The target was a MobA-like NTP transferase domain-containing protein from Sulfuracidifex, possibly represented here by a single domain. Its binding site combined helices and loops, with aliphatic and aromatic side chains interspersed among polar ones.

Target sequence: MAGGKGKRLSMIKPLLTVCGVPILKLIVDSLSPHIEVWIATTNGHPVERFVRNYLGMENFLIFTRGLGYEIDVIQVVETLGFPLITVPADSPFLTWRDIEHLIEECRSSLCSLKDNKGFTGISFWRDHGYSKYFQDVSIDHEILNVNDWNAFLQANKNC

Starting design, a 68-residue minibinder: MFTEEEKKILKKFGVFPDEEGGLYLRDEISNSDELFEFLQNEENLKSEDENLFDDYFKLQQIFLRAFQ

This is the structural model for those sequences.
């Protein structure tokens, strides 16, 4: 996963748990068998300590300025280059199949994944032609985002 | 309603159980938005305690049970 997370120093959403497992770990475990995963956060953020000490992935940290997801994602793209998948760290049930579909259907330099409720925040940065051509890629199911208490409860109901 | 271990964890994060199994924070929490913001506050993870992440994960399980 190449993705922005830890939007600000006061936000630790990726460490909320679903069925006892932090969301960040769920995403890493879903994607790491298939693709090299990097974690973007700000220096000194609790997510940094989690990645170092809990995941053992200190060599895959990228430090961003913490200026918001959209700005931080651009920093990550500039650091890691193309091709790159960017994923927000609030989607506990994201699967590699969702990512694979995005890659397979993308015909533009930048593609956004759209679920049955709207945009997921997941993007494929295919090559350096970005901003001239972009494409929406749709799936027919929801990728649940944990953005409020009710979504957090919903994510934990089927444990 | 809360075990002694659960009370210890709650106290570590500044959460106060009442005897009827309810919870309240140092400041009043009156809605789910404030509850969610409390859990996401990075101040909860500023300690260098070796068990801090595990205790924080346990805190979340207590909240999920108590505020359903």
């Amino acid at each position: 996963m190449a993705g922005g997370k830890g939007k600000r120093l006061s936000m630790i959403k990726p460490l909320l748990t679903v069925c006892g497992v932090p969301i960040l770990k769920l995403i890493v475990d879903s994607l790491s068998p298939h693709i090299e995963v990097w974690i973007a956060t700000t220096n000194g953020h609790p997510v940094e300590r989690f990645v170092r000490n809990y995941l053992g992935m200190e060599n895959f940290l990228i430090f961003t300025r913490g200026l918001g997801y959209e700005i931080d994602v651009i920093q990550v793209v500039e650091t890691l280059g193309f091709p790159l998948i960017t994923v927000p760290a609030d989607s506990p049930f994201l699967t590699w199949r969702d990512i694979e579909h995005l890659i397979e259907e993308c015909r533009s330099s930048l593609c956004s994944l759209k679920d049955n409720k709207g945009f997921t925040g997941i993007s494929f940065w295919r090559d350096h032609g970005y901003s001239k051509y972009f494409q929406d890629v749709s799936i027919d199911h929801e990728i649940l985002n944990v953005n409020d208490w009710n979504a957090f409860l919903q994510a934990n109901k089927n444990c | 309603m809360f075990t002694e271990e659960e009370k210890k964890i709650l106290k570590k994060f500044g959460v106060f159980p009442d005897e009827e199994g309810g919870l309240y924070l140092r400041d009043e929490i009156s809605n789910s938005d404030e509850l969610f913001e409390f859990l996401q506050n990075e101040e909860n993870l500023k300690s260098e305690d070796e068990n801090l992440f595990d205790d924080y994960f346990k805190l979340q399980q207590i909240f999920l049970r108590a505020f359903q």

All structures and binding outcomes below were computed predictions, and none was measured experimentally. Each candidate carried substitutions in the binder and was compared with the baseline, the best design up to that point.

## Candidate 1: positions 39 and 61

The substitutions p.Leu39Tyr and p.Gln61His replaced a helix 2 leucine lying against target Trp149 and Phe152, and a helix 3 glutamine hydrogen-bonded to target Thr17. The pair was strongly disfavored by the calculation. No reliable binding arrangement emerged, so contacts could not explain the result.

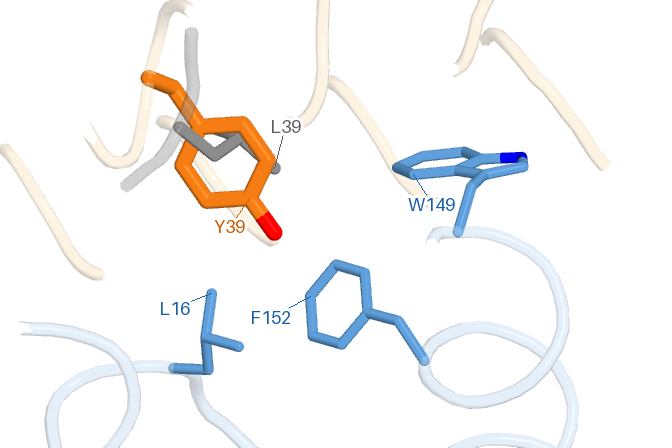
The substitution p.Leu39Tyr beside target Leu16, Trp149 and Phe152, with the old side chain gray, the new one orange and target residues blue. Dashes in these pictures mark polar contacts in a single prediction; the text follows the consensus of the predictions, so the two can differ.

## Candidate 2: position 42

Loop residue Glu42, which grazed target Ser10, Ile12, His45 and Pro46, was shortened by p.Glu42Asp. The calculation was indifferent, and the baseline stood. Aspartate settled against target Pro46 and preserved the charge, suggesting that exact length mattered little.

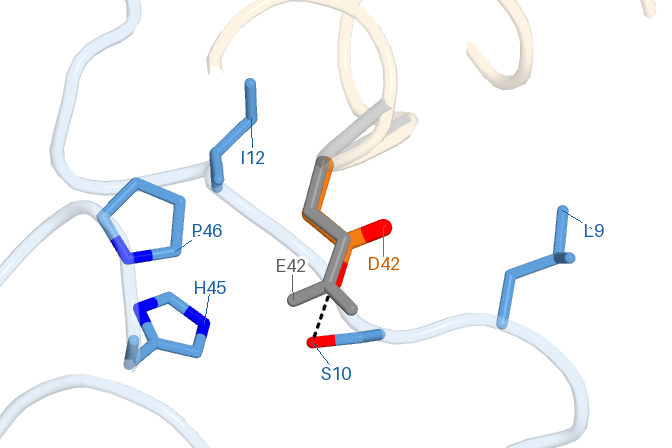
The substitution p.Glu42Asp with target Ile12, His45 and Pro46.

## Candidate 3: position 41

Next, p.Asn41Asp placed a charge on a loop residue that only brushed target Ile12. This was neither favored nor disfavored. Aspartate remained marginal, near target Leu9 and Ile12, where a charge probably cost little.

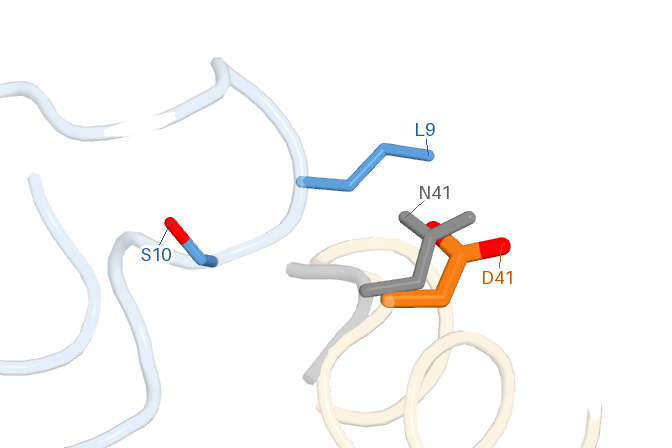
The substitution p.Asn41Asp with target Leu9 and Ser10.

## Candidate 4: positions 40 and 61

This candidate combined p.Gln40Leu and p.Gln61Thr. Gln40, in helix 2, had touched target Lys13 and shared a backbone hydrogen bond with target Ile12, while Gln61 had bonded to target Thr17. The calculation favored the pair, which entered the baseline.

Leu40 packed against target Ile12, Lys13 and Leu16, whereas Thr61 made no lasting contact. Nearby, binder Leu39 exchanged target Trp149 for Leu16, and binder Leu64 reached Trp149. Burial of nonpolar surface plausibly outweighed the lost hydrogen bonds, although neither substitution was tested alone.

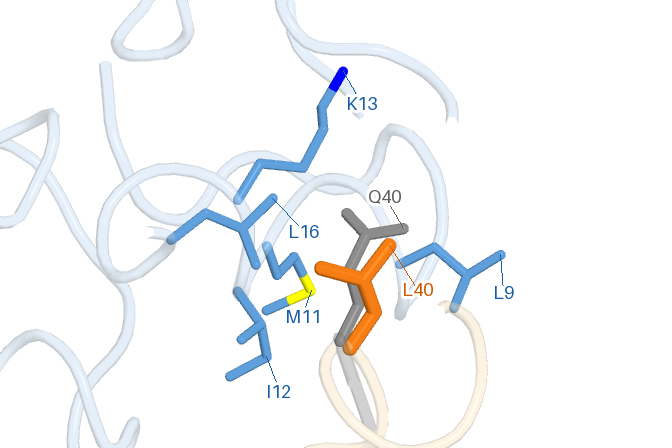
The substitution p.Gln40Leu with target Ile12, Lys13 and Leu16.

## Candidate 5: position 57

In helix 3, p.Phe57His altered a ring nestled among target Thr17, Pro22, Phe50 and Tyr54. It was heavily disfavored. Histidine hydrogen-bonded to target Thr17 and touched Gly20 but left the other partners, and binder Asp54 lost its bond to target Tyr54. The smaller, polar ring apparently could not satisfy this largely hydrophobic patch.

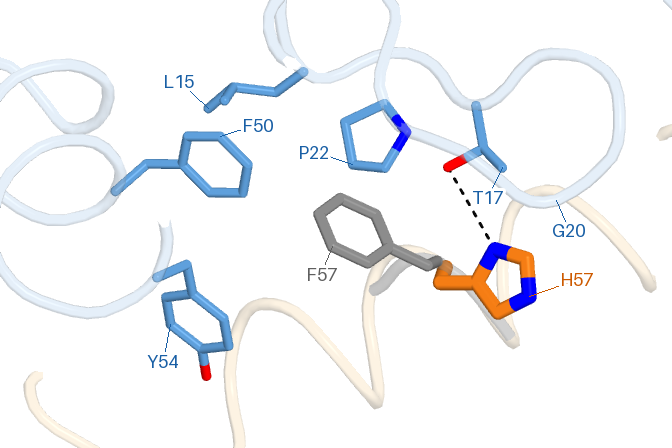
The substitution p.Phe57His with target Thr17, Pro22, Phe50 and Tyr54.

## Candidate 6: positions 32 and 48

Here p.Ser32Asn changed a helix 2 residue resting on target Trp149, and p.Glu48Tyr changed a loop residue at the fringe of target Arg49. The calculation disfavored the combination. Both positions kept their contacts, though binder Leu64 lost Trp149. Removing a negative charge near arginine may have contributed, but the contacts gave no clear explanation.

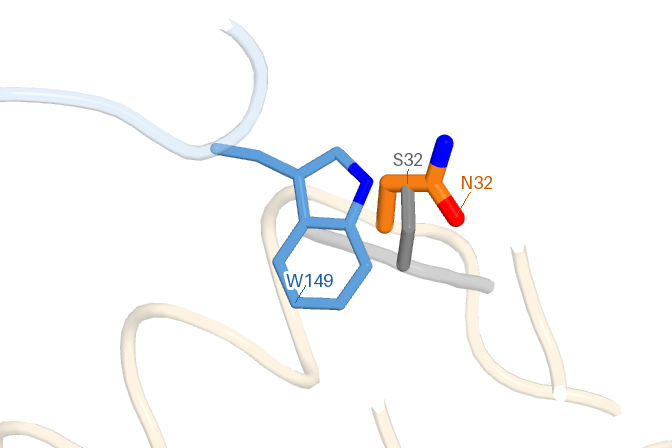
The substitution p.Ser32Asn with target Trp149.

## Candidate 7: positions 39 and 40

Adjacent leucines were exchanged by p.Leu39Lys and p.Leu40Phe. The first had touched target Leu16 and Phe152, and the second target Ile12, Lys13 and Leu16. This candidate was disfavored. The binder shifted, leaving Lys39 without a stable partner and Phe40 against target Ile12 and Pro46. Either the charge or the added bulk could have disrupted the nonpolar fit.

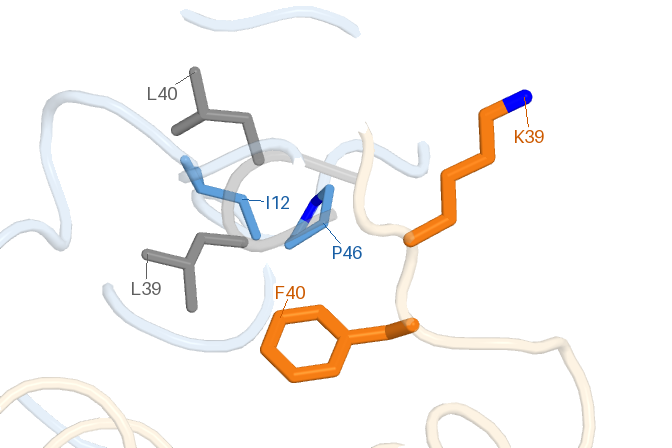
The substitutions p.Leu40Phe and p.Leu39Lys with target Ile12 and Pro46, the old binder superimposed on the new pose.

## Candidate 8: position 67

Near the end of helix 3, p.Phe67Ala removed a ring that lay against target Trp149. The calculation showed no preference, so phenylalanine stayed. Alanine still touched the tryptophan, although binder Leu64 no longer did. The ring seemed dispensable in this baseline.

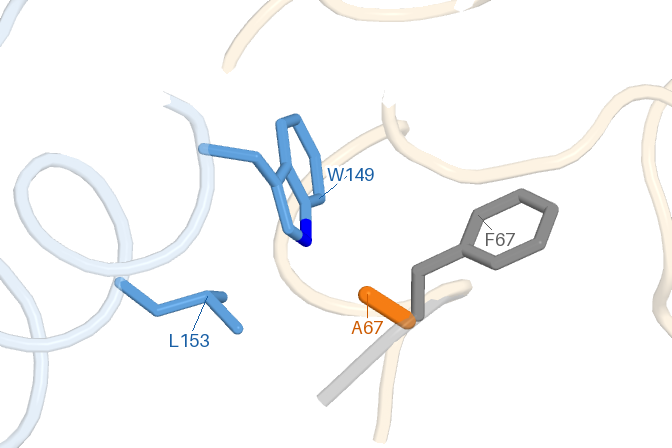
The substitution p.Phe67Ala with target Trp149 and Leu153.

## Candidate 9: position 36

Phe36 in helix 2 spanned target Leu16, Asn147, Asp148, Trp149 and Phe152 before p.Phe36Leu. The outcome was essentially neutral, and the baseline was retained. Leucine gave up target Asn147 and Phe152, while binder Leu35 moved onto Trp149. A smaller hydrophobic group apparently covered enough of this surface.

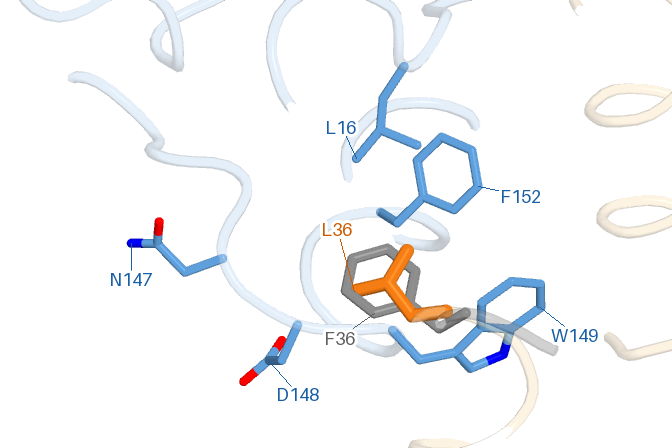
The substitution p.Phe36Leu with target Leu16, Trp149 and Phe152.

## Candidate 10: positions 39 and 40

The substitutions p.Leu39Val and p.Leu40Trp shrank the residue contacting target Leu16 and Phe152 and enlarged the one contacting target Ile12, Lys13 and Leu16. They were disfavored by the calculation. Valine merely skimmed target Ile12 and Leu16, and tryptophan traded Ile12 for Ser10. Since both remained hydrophobic, shape probably mattered, though their effects were inseparable.

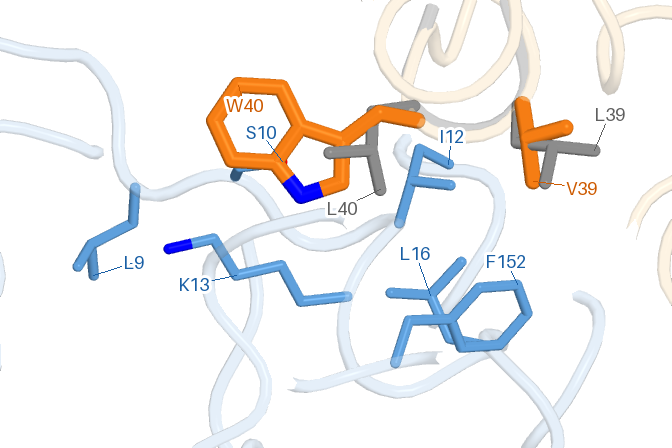
The substitutions p.Leu40Trp and p.Leu39Val with target Ile12, Lys13, Leu16 and Phe152.

## Candidate 11: position 64

With p.Leu64Gln, an amide replaced the helix 3 leucine seated against target Trp149, Phe152, Leu153 and Asn156. The calculation disfavored it. Glutamine hydrogen-bonded to target Asn156 but lost Trp149. The new bond presumably did not repay the cost of placing a polar group among hydrophobic neighbors.

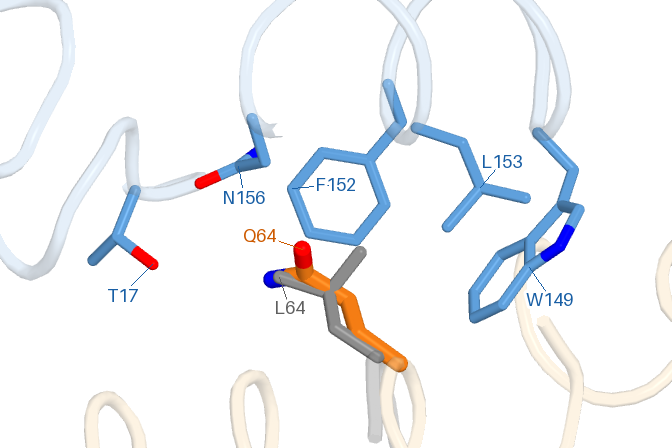
The substitution p.Leu64Gln with target Trp149, Phe152, Leu153 and Asn156.

## Candidate 12: position 56

Tyr56 in helix 3 leaned on target Ile12 and Leu15 and underwent p.Tyr56His. The candidate was roughly level with the baseline and was not adopted. Histidine held no persistent contact, implying that the tyrosine's packing contributed little.

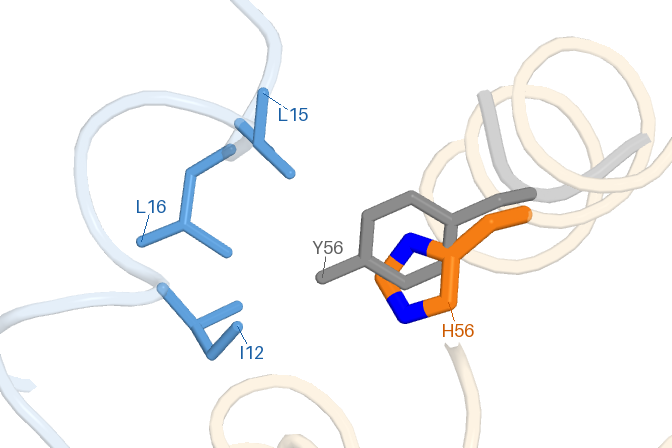
The substitution p.Tyr56His with target Ile12, Leu15 and Leu16.

## Candidate 13: position 64

A bulky ring, introduced by p.Leu64Trp, replaced the leucine touching target Trp149, Phe152, Leu153 and Asn156. This was disfavored. Tryptophan bonded to target Asn156 and reached Cys159 but abandoned Trp149 and Leu153, while binder Gln60 lost target Phe152. Together with the glutamine result, this suggested a site suited to a compact nonpolar residue.

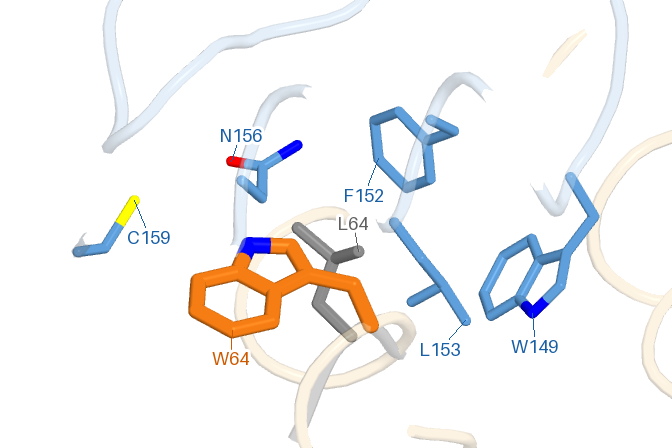
The substitution p.Leu64Trp with target Phe152, Leu153, Asn156 and Cys159.

## Candidate 14: position 35

In helix 2, p.Leu35Ala trimmed a leucine that had no consistent target contact in the baseline. The calculation favored it, and it was carried forward. Alanine only grazed target Trp149, but the backbone of binder Phe67 gained a hydrogen bond to that residue. Reduced bulk may have let the tryptophan sit better, an indirect effect that remained uncertain.

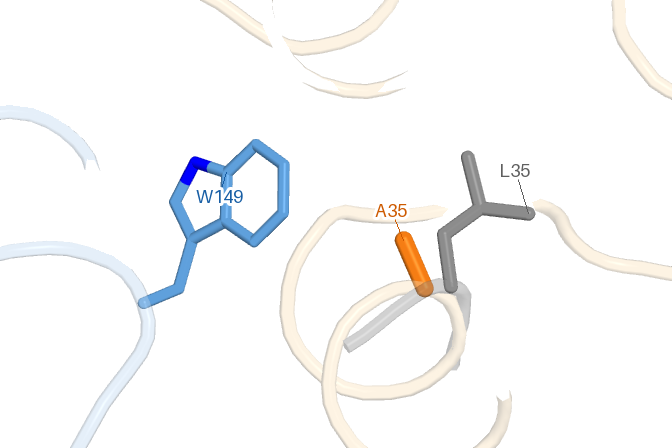
The substitution p.Leu35Ala with target Trp149.

## Candidate 15: position 32

The substitution p.Ser32Gly removed the small side chain resting on target Trp149. It made no appreciable difference to the calculation, and serine was kept. Glycine scarcely reached the tryptophan, but binder Ala35 now packed against it, perhaps compensating.

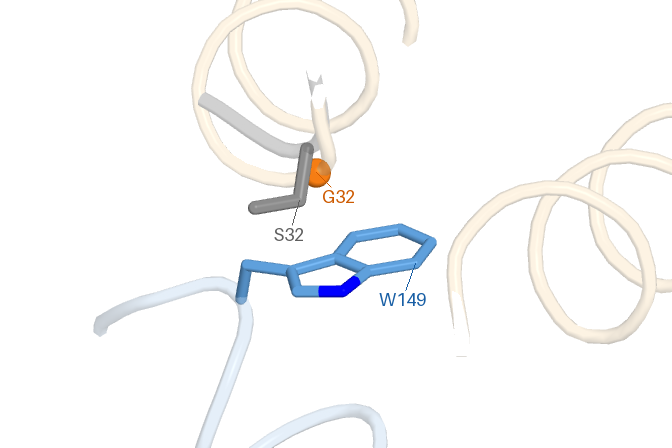
The substitution p.Ser32Gly with target Trp149.

## Candidate 16: positions 40 and 54

Glutamates were introduced by p.Leu40Glu and p.Asp54Glu. Leu40 had covered target Ile12, Lys13 and Leu16, and Asp54 in helix 3 had hydrogen-bonded to target Tyr54. The pair was disfavored. Glu40 retained only target Lys13, and Glu54 found no regular partner, so either loss might have been responsible.

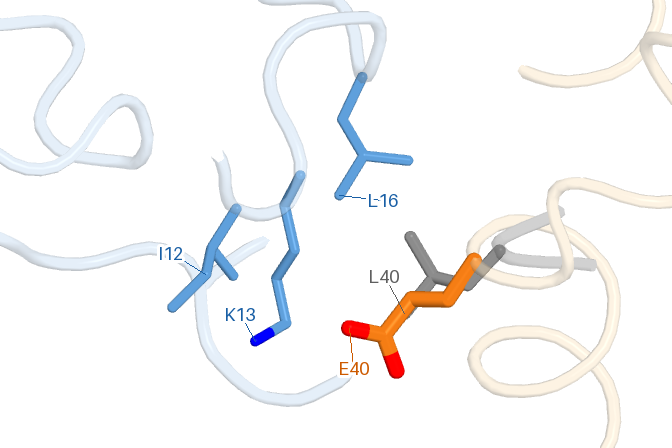
The substitution p.Leu40Glu with target Ile12, Lys13 and Leu16.

## Candidate 17: position 40

Applied alone, p.Leu40Glu again replaced the leucine against target Ile12, Lys13 and Leu16. The calculation disfavored it. Glutamate touched only target Lys13, without forming a salt bridge. This substitution therefore sufficed to weaken predicted binding, probably by giving up the hydrophobic contacts.

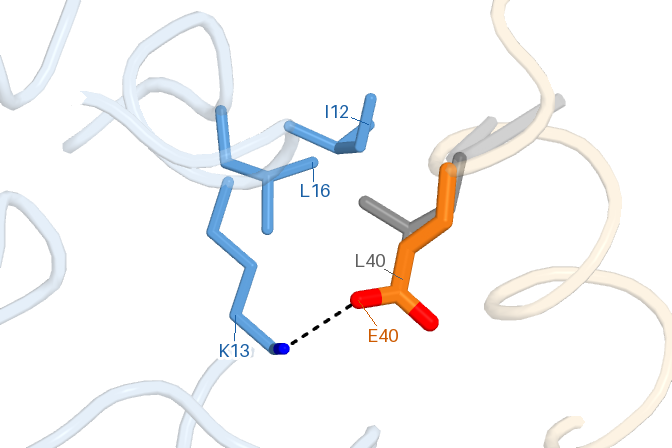
The lone substitution p.Leu40Glu with target Ile12, Lys13 and Leu16.

## Candidate 18: position 67

The substitution p.Phe67Leu changed a residue that now both packed against target Trp149 and bonded to it through the backbone. It was disfavored by the calculation. Leucine kept the packing but lost the hydrogen bond, and a new salt bridge between binder Glu48 and target Arg49 evidently did not compensate. Because alanine had been tolerated in a baseline lacking that hydrogen bond, backbone placement may have mattered more than side-chain size.

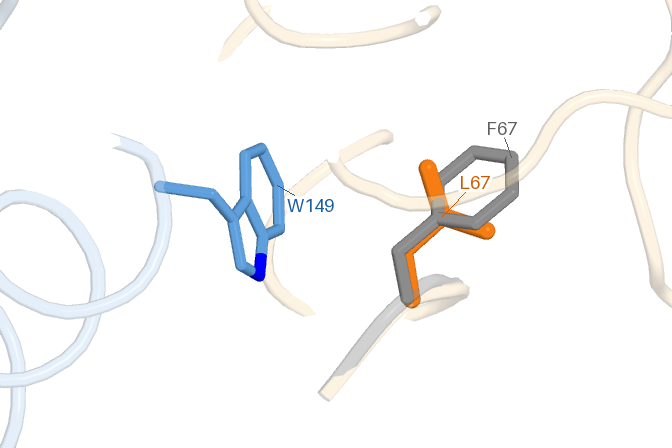
The substitution p.Phe67Leu with target Trp149.

## The resulting design

The best design was candidate 14, carrying p.Leu35Ala, p.Gln40Leu and p.Gln61Thr. It was strongly favored over the starting design, and its interface was predicted with confidence.

Final sequence: MFTEEEKKILKKFGVFPDEEGGLYLRDEISNSDEAFEFLLNEENLKSEDENLFDDYFKLQTIFLRAFQ

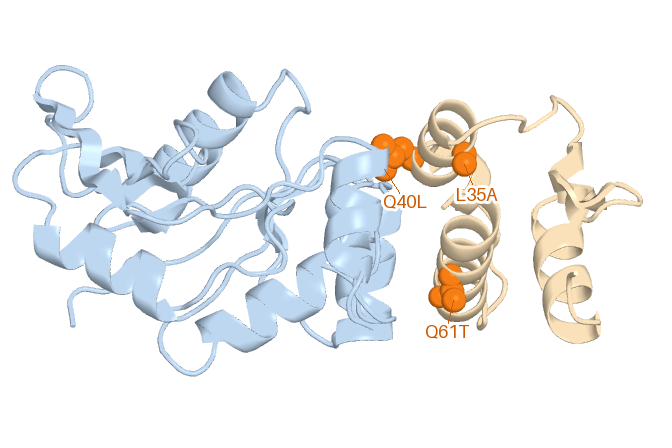
The final complex, with the target pale blue, the binder pale orange and side chains that differ from the start as orange spheres.

## What the target required

The predictions favored well-fitted hydrophobic side chains on binder helices 2 and 3: phenylalanine at 57 against target Pro22, Phe50 and Tyr54; leucine at 40 against target Ile12, Lys13 and Leu16; and leucine at 64 against target Trp149, Phe152 and Leu153. Around target Trp149, they preferred alanine to leucine at 35, accepted phenylalanine or leucine at 36, and supported keeping Phe67 in the final design. Binder Leu39 also lay in the interface but was never varied alone. Binder Leu45, Phe53 and Gln60, the last hydrogen-bonded to target Leu15 and Thr17, made further contacts that went untested.

The conservative changes at binder positions 41, 42 and 56 mattered little. The predictions argued against histidine at 57, glutamate at 40, glutamine or tryptophan at 64, and, with less certainty, large aromatics at 40. At positions 57 and 64, a new hydrogen bond did not make up for lost hydrophobic packing.